# Editing a minibinder against a cupin domain protein

The target is an (S)-ureidoglycine aminohydrolase cupin domain-containing protein from Streptosporangiales.

Target sequence: MTMTHLEDAVTTQLPASTPKSTSLSDQREATLPVWSAGTVETGVWECEPGVFTTARNGSHEICQILAGSATLTGEDGQVVRLVPGSIVVLPDGWKGSWRVHESLRKTYVIVHVSRDDADNVRLAAKRLP

Starting binder: MSPEELARRIIALARKLRREGELSYAEAKEAAELIWEIMSRPSSSFSREAQDAVRILNRRINR

Every structure and outcome here comes from computational prediction, with no assay behind it.

## Ala32Pro + Asn58Met

In the starting binder, our first parent, Ala32 grazes target Ser21 and Thr22, while Asn58 hydrogen-bonds to the backbone of target Ala55 and Asn57. How does Ala32Pro + Asn58Met alter the interaction?

The predicted interaction is greatly diminished, and the candidate has no reliable placement on the target. Proline may disrupt helix 2, and methionine lacks asparagine's hydrogen-bonding amide. The parent stays.

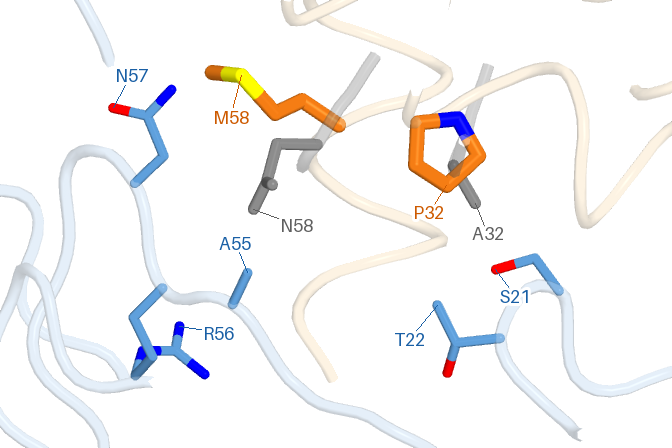
Ala32Pro + Asn58Met near target Ser21, Thr22, Ala55 and Asn57, with old side chains gray, new ones orange and target residues blue. Dashes in these pictures mark polar contacts in a single prediction; the text follows the consensus of the predictions, so the two can differ.

## Met39His + Arg59Lys

Binder Met39 lies against target Ala55, Arg56, Asn57, Gly93 and Lys95. Binder Arg59 forms a salt bridge with target Glu41 and a hydrogen bond with His112. Would Met39His + Arg59Lys hurt how the binder sticks?

Yes, it is predicted to hurt badly, leaving no dependable pose. A rigid histidine ring may fit poorly where methionine flexes, and lysine keeps the charge but offers fewer ways to hydrogen-bond.

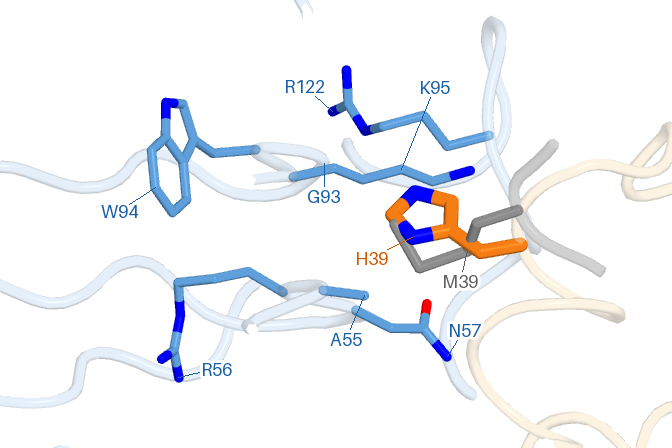
Met39His beside target Ala55, Arg56, Asn57, Gly93 and Lys95.

## Arg48Tyr + Arg55Glu

On binder helix 3, Arg48 pairs with target Asp119 and rests against the like-charged Arg115. Binder Arg55 touches target Gly58 and Arg115 and hydrogen-bonds to the Val113 backbone. With Arg48Tyr + Arg55Glu, would you expect a stronger or weaker binder?

Much weaker, by prediction, and the binding mode is uncertain. Tyrosine cannot form the salt bridge and glutamate cannot donate the hydrogen bond, so either loss could matter.

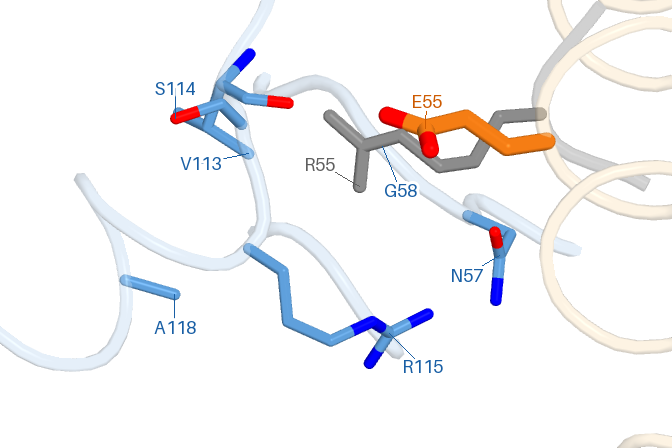
Arg55Glu near target Gly58, Val113 and Arg115.

## Lys29Gln + Asn62Ser + Arg63Leu

Binder Lys29 brushes target Ser21. In the binder's tail, Asn62 hydrogen-bonds to the target's Ala55 backbone, and Arg63 pairs with target Glu41 while lying against Trp45 and Tyr108. What happens to affinity with Lys29Gln + Asn62Ser + Arg63Leu?

Predicted affinity falls sharply, and no convincing complex emerges. Leucine could pack against aromatic rings but cannot answer Glu41's charge, making it one suspect among the three edits.

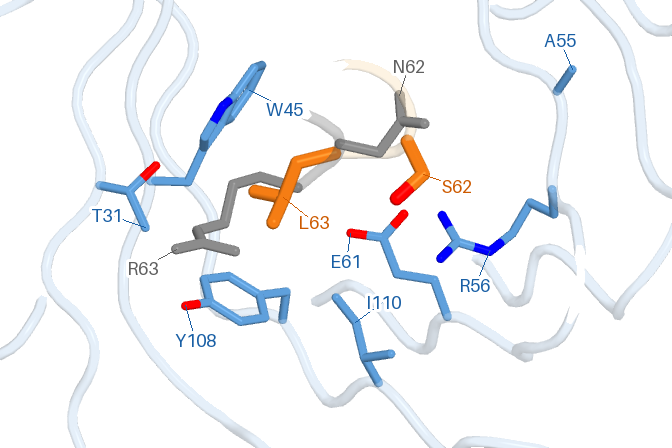
Asn62Ser + Arg63Leu near target Trp45, Ala55 and Tyr108.

## Trp36Thr + Arg59Ser + Asn62Thr

Binder Trp36 covers target Thr53, Ala55, Lys95 and Gly96, with a backbone hydrogen bond to Lys95. Binder Arg59 engages target Glu41 and His112, and binder Asn62 the Ala55 backbone. What happens to binding if we go with Trp36Thr + Arg59Ser + Asn62Thr?

Modelled binding gets far weaker, with no trustworthy pose. Removing a broad ring and a long charged side chain together probably strips away too much contact.

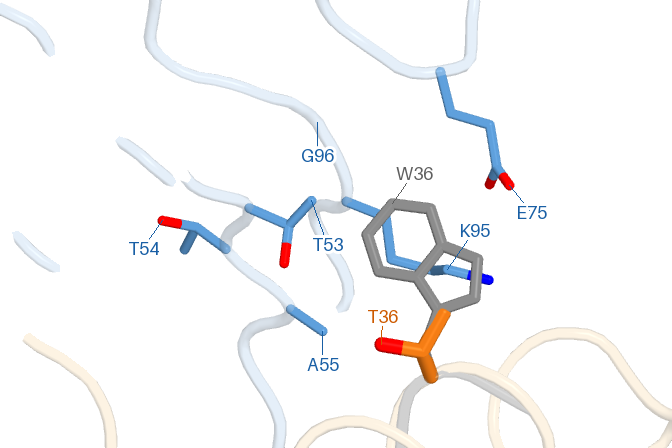
Trp36Thr, laid onto the parent's pose, beside target Thr53, Ala55, Lys95 and Gly96.

## Ile61Asn + Asn62Gln

In the binder's tail, Ile61 skims target Ser21, next to Asn62 and its bond to the target's Ala55 backbone. How does Ile61Asn + Asn62Gln alter the interaction?

The computed interaction is diminished. Asn61 hydrogen-bonds to target Ser21 and touches Thr22, while Gln62 bonds to target Arg56 and Ser59. However, binder Arg55 loses its bond to Val113, Met39 leaves Gly93, and Arg48 leaves Arg115. The tail's new bonds may come at the price of a poorer fit elsewhere.

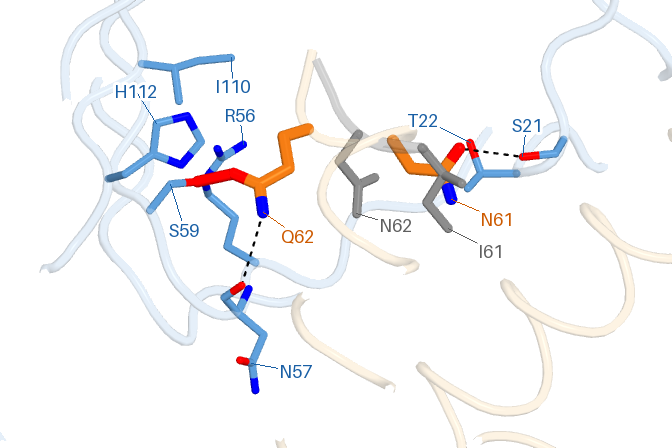
Ile61Asn + Asn62Gln near target Ser21, Thr22, Arg56 and Ser59.

## Ser40Tyr + Gln51Trp

Binder Ser40 hydrogen-bonds to target Lys95, and binder Gln51 lightly touches target Arg115. Would Ser40Tyr + Gln51Trp hurt how the binder sticks?

Yes, a large loss is predicted, and the candidate finds no credible placement. Both edits put bulky rings where smaller polar groups sit, so crowding is plausible.

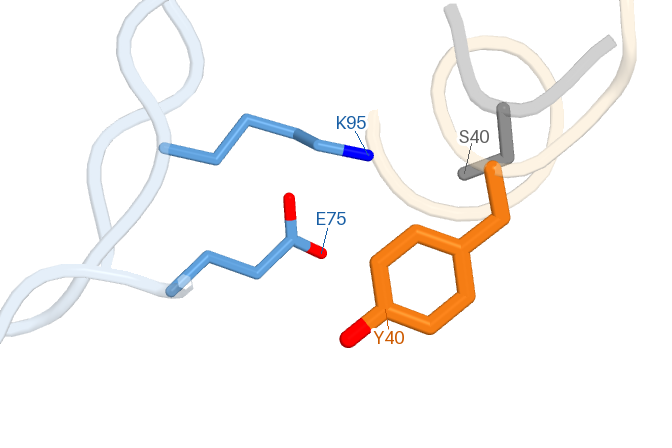
Ser40Tyr near target Glu75 and Lys95.

## Lys29Asn + Arg55Phe

Binder Lys29 only skirts target Ser21, whereas binder Arg55 reaches target Gly58, Arg115 and the Val113 backbone. If Lys29Asn + Arg55Phe were made, would you call the result stronger or weaker?

Far weaker in the prediction, with the pose unresolved. Phenylalanine offers no side-chain hydrogen bond, and asparagine is a poor helix former. Either could contribute.

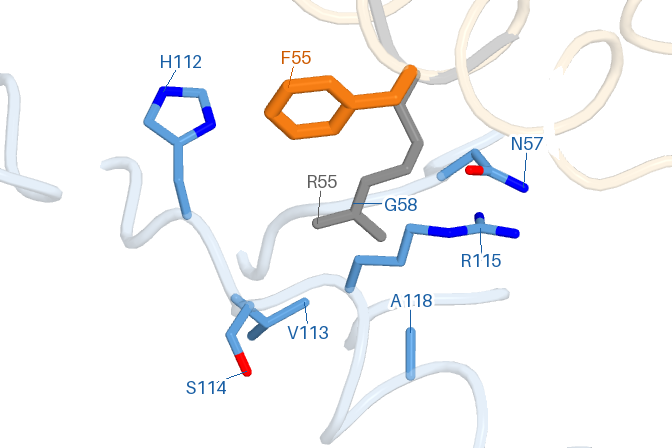
Arg55Phe, laid onto the parent's pose, near target Gly58, Val113 and Arg115.

## Ile35Glu + Asn58Ser

Binder Ile35 grazes target Ala55, and binder Asn58 bonds to the backbone of target Ala55 and Asn57. What happens to affinity when Ile35Glu + Asn58Ser is introduced?

Computed affinity falls steeply. Glu35 presses against Ala55, and Ser58 keeps only the Ala55 bond. Binder Arg48 and Asp52 lose their contacts with target Arg115, including Asp52's salt bridge. Placing a charge against alanine's methyl group may be costly, though the edits are not separated.

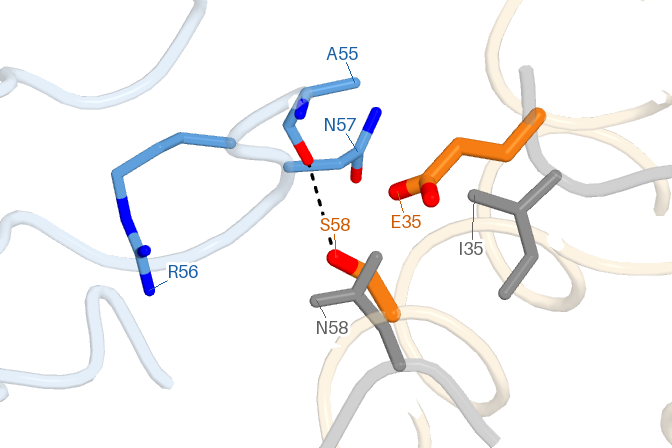
Ile35Glu + Asn58Ser beside target Ala55, Arg56 and Asn57.

## Tyr25Phe + Ala28Lys

On binder helix 2, Tyr25 rests on the target loop at Pro19 and Ser21, and Ala28 just reaches Ser21. What happens to binding if we go with Tyr25Phe + Ala28Lys?

Predicted binding improves, and this candidate becomes the parent. Phe25 keeps both contacts and adds target Lys20, while Lys28 remains peripheral and binder Trp36 slips off Ala55. A ring without its hydroxyl may settle more snugly against the loop, but Lys28 could share the credit.

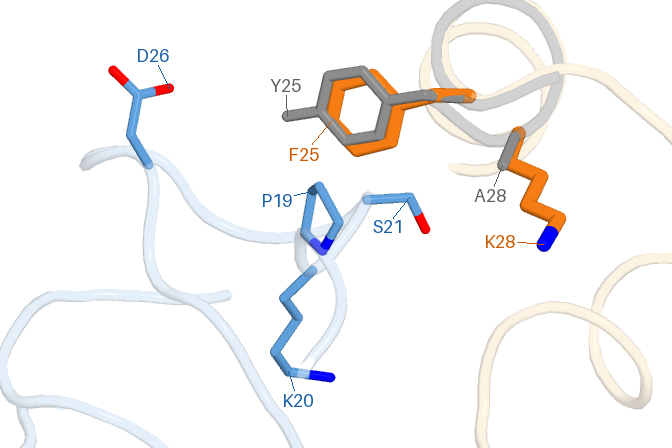
Tyr25Phe + Ala28Lys near target Pro19, Lys20 and Ser21.

## Arg55Gln + Arg59Asp

In the new parent, Arg55 bonds to the target's Val113 backbone and Arg59 leans on target His112. How does Arg55Gln + Arg59Asp alter the interaction?

The modelled interaction is diminished. Gln55 only brushes target Asn57 and Gly58. Asp59 hydrogen-bonds to His112 but brings negative charge close to target Glu41, and binder Gln51 and Asp52 let go of target Arg115. Shorter reach and charge repulsion are likely causes.

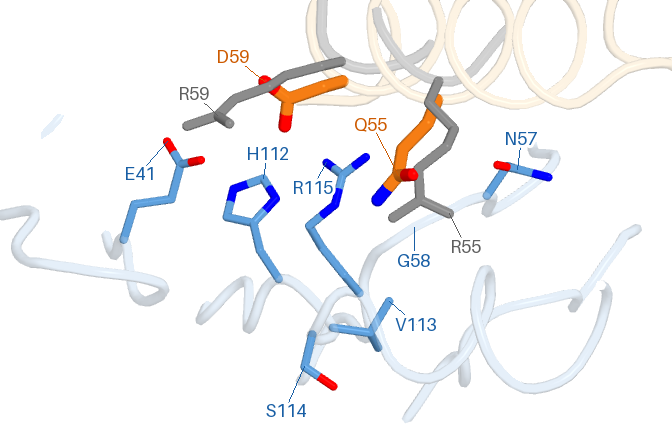
Arg55Gln + Arg59Asp near target Glu41, His112, Val113 and Arg115.

## Ala32Leu + Asn58Val

Binder Ala32 sits at the edge of target Ser21 and Thr22, and binder Asn58 bonds to the target backbone at Ala55 and Asn57. Would Ala32Leu + Asn58Val hurt how the binder sticks?

Yes, the predicted damage is large, and no reliable pose remains. Leucine may be too big for its place, while branched, nonpolar valine may suit neither the helix nor the polar surface opposite.

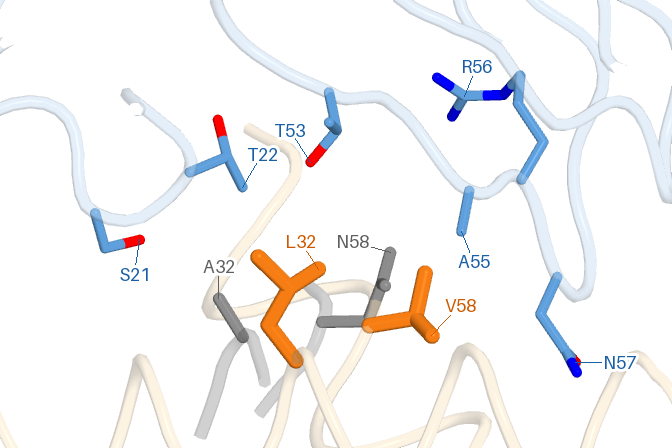
Ala32Leu + Asn58Val near target Ser21, Thr22, Ala55 and Asn57.

## Arg55Ser + Asn62Arg

Binder Arg55 and Asn62 hydrogen-bond to the target backbone, at Val113 and Ala55 respectively. With Arg55Ser + Asn62Arg, would you expect a stronger or weaker binder?

Much weaker, as computed. Ser55 bonds to target Asn57 instead, and Arg62 lies against target Thr54. Both backbone bonds disappear, as do the bonds from binder Gln51 and Asp52 to target Arg115. The replacements apparently cannot make up for these losses.

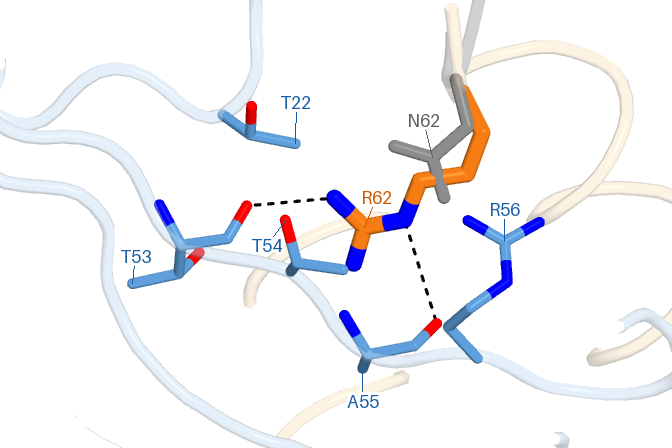
Asn62Arg near target Thr54, Ala55 and Arg56.

## Asn58Ser + Arg60Leu + Asn62Glu

Binder Asn58 and Asn62 both bond to the target's Ala55 backbone, with Asn58 also holding Asn57. Binder Arg60 has no lasting target contact. What happens to affinity with Asn58Ser + Arg60Leu + Asn62Glu?

Predicted affinity rises, giving a new parent. Ser58 rests on Asn57 without the old hydrogen bonds, and Leu60 stays clear of the target. Glu62 keeps the Ala55 bond and adds packing against target Thr54 and Ala55, while binder Lys29 settles onto Ser21. This packing may help, though no edit is isolated. Ser58 also appeared alongside Glu35, so its companions seem to matter.

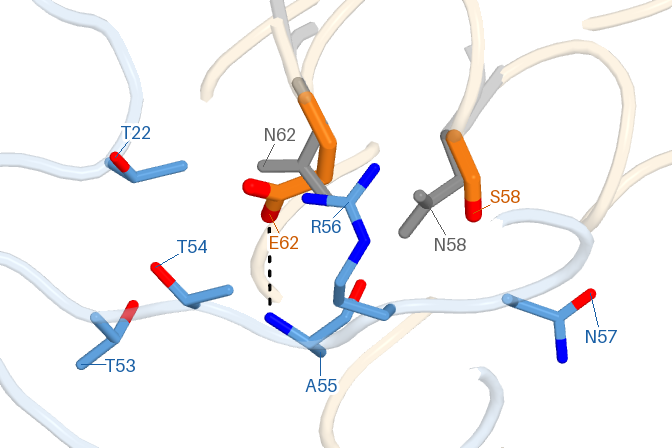
Asn58Ser + Asn62Glu beside target Thr54, Ala55 and Asn57.

## Pro3Ala + Ile61Gln

Pro3, in binder helix 1, makes no steady contact with the target, and binder Ile61 skims target Ser21 and Thr22. What happens to binding if we go with Pro3Ala + Ile61Gln?

Modelled binding improves, and both edits carry forward. Ala3 remains outside the interface, while Gln61 packs against Thr22. Binder Glu62 gives up its Thr54 contact and Ala55 bond for a backbone bond to target Arg56 and contact with Ile110, despite nearing the like-charged Glu41. The tail may sit better this way, although an indirect effect of Ala3 is possible.

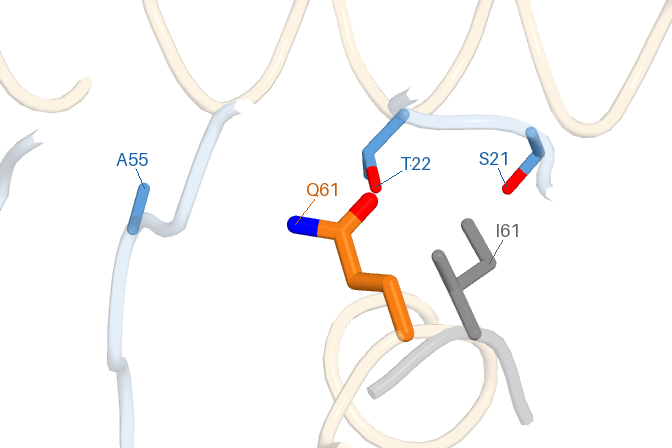
Ile61Gln near target Ser21 and Thr22.

## Met39Gln + Gln61Trp

Binder Met39 still spans target Ala55, Arg56, Asn57, Gly93 and Lys95, and binder Gln61 rests on target Thr22. How does Met39Gln + Gln61Trp alter the interaction?

The predicted interaction is greatly diminished, and the candidate's placement is uncertain. Glutamine may be too polar for methionine's niche, or tryptophan may crowd the tail. The parent stays.

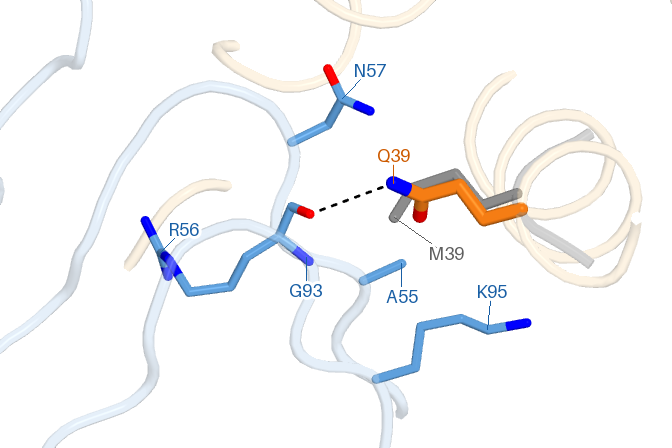
Met39Gln beside target Ala55, Arg56, Asn57, Gly93 and Lys95.

## The best design and what the target wants

The best design carries Pro3Ala + Tyr25Phe + Ala28Lys + Asn58Ser + Arg60Leu + Ile61Gln + Asn62Glu. It is predicted to bind far better than the start, with a confidently modelled interface.

Final binder: MSAEELARRIIALARKLRREGELSFAEKKEAAELIWEIMSRPSSSFSREAQDAVRILSRLQER

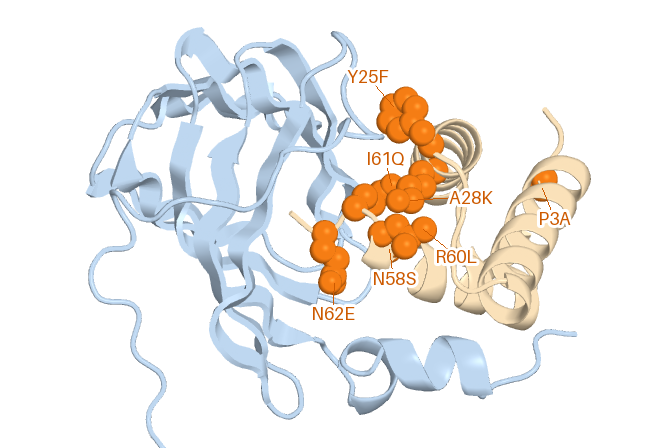
The final complex, with the target pale blue, the binder pale orange and side chains that differ from the start as orange spheres.

Because edits always come in groups, preferences at single positions are inferences. On binder helix 2, the predictions favor phenylalanine at 25 against target Pro19 to Ser21, and a large aromatic at 36 over Thr53, Lys95 and Gly96. They also favor flexible, nonpolar methionine at 39 between the target's Ala55 to Asn57 stretch and Lys95, small alanine at 32, and serine at 40 to bond with Lys95.

On helix 3, they favor Val54 and a small polar residue at 58 against target Asn57. Arginines at 55 and 59 reach target Gly58 and His112, and every candidate replacing either fares worse.

In the tail, they favor Gln61 against target Thr22 and Glu62 hydrogen-bonding to Arg56, Ser59 and His112. Arginine at 63 pairs with target Glu41, packs against Trp45 and Tyr108, and bonds to Thr31 and Lys106.

The predictions argue against proline or leucine at 32, charge at 35, polar replacements at 39, nonpolar residues at 58 and bulky rings at 40, 51 or 61. They also discourage gaining a local hydrogen bond at the expense of contacts elsewhere.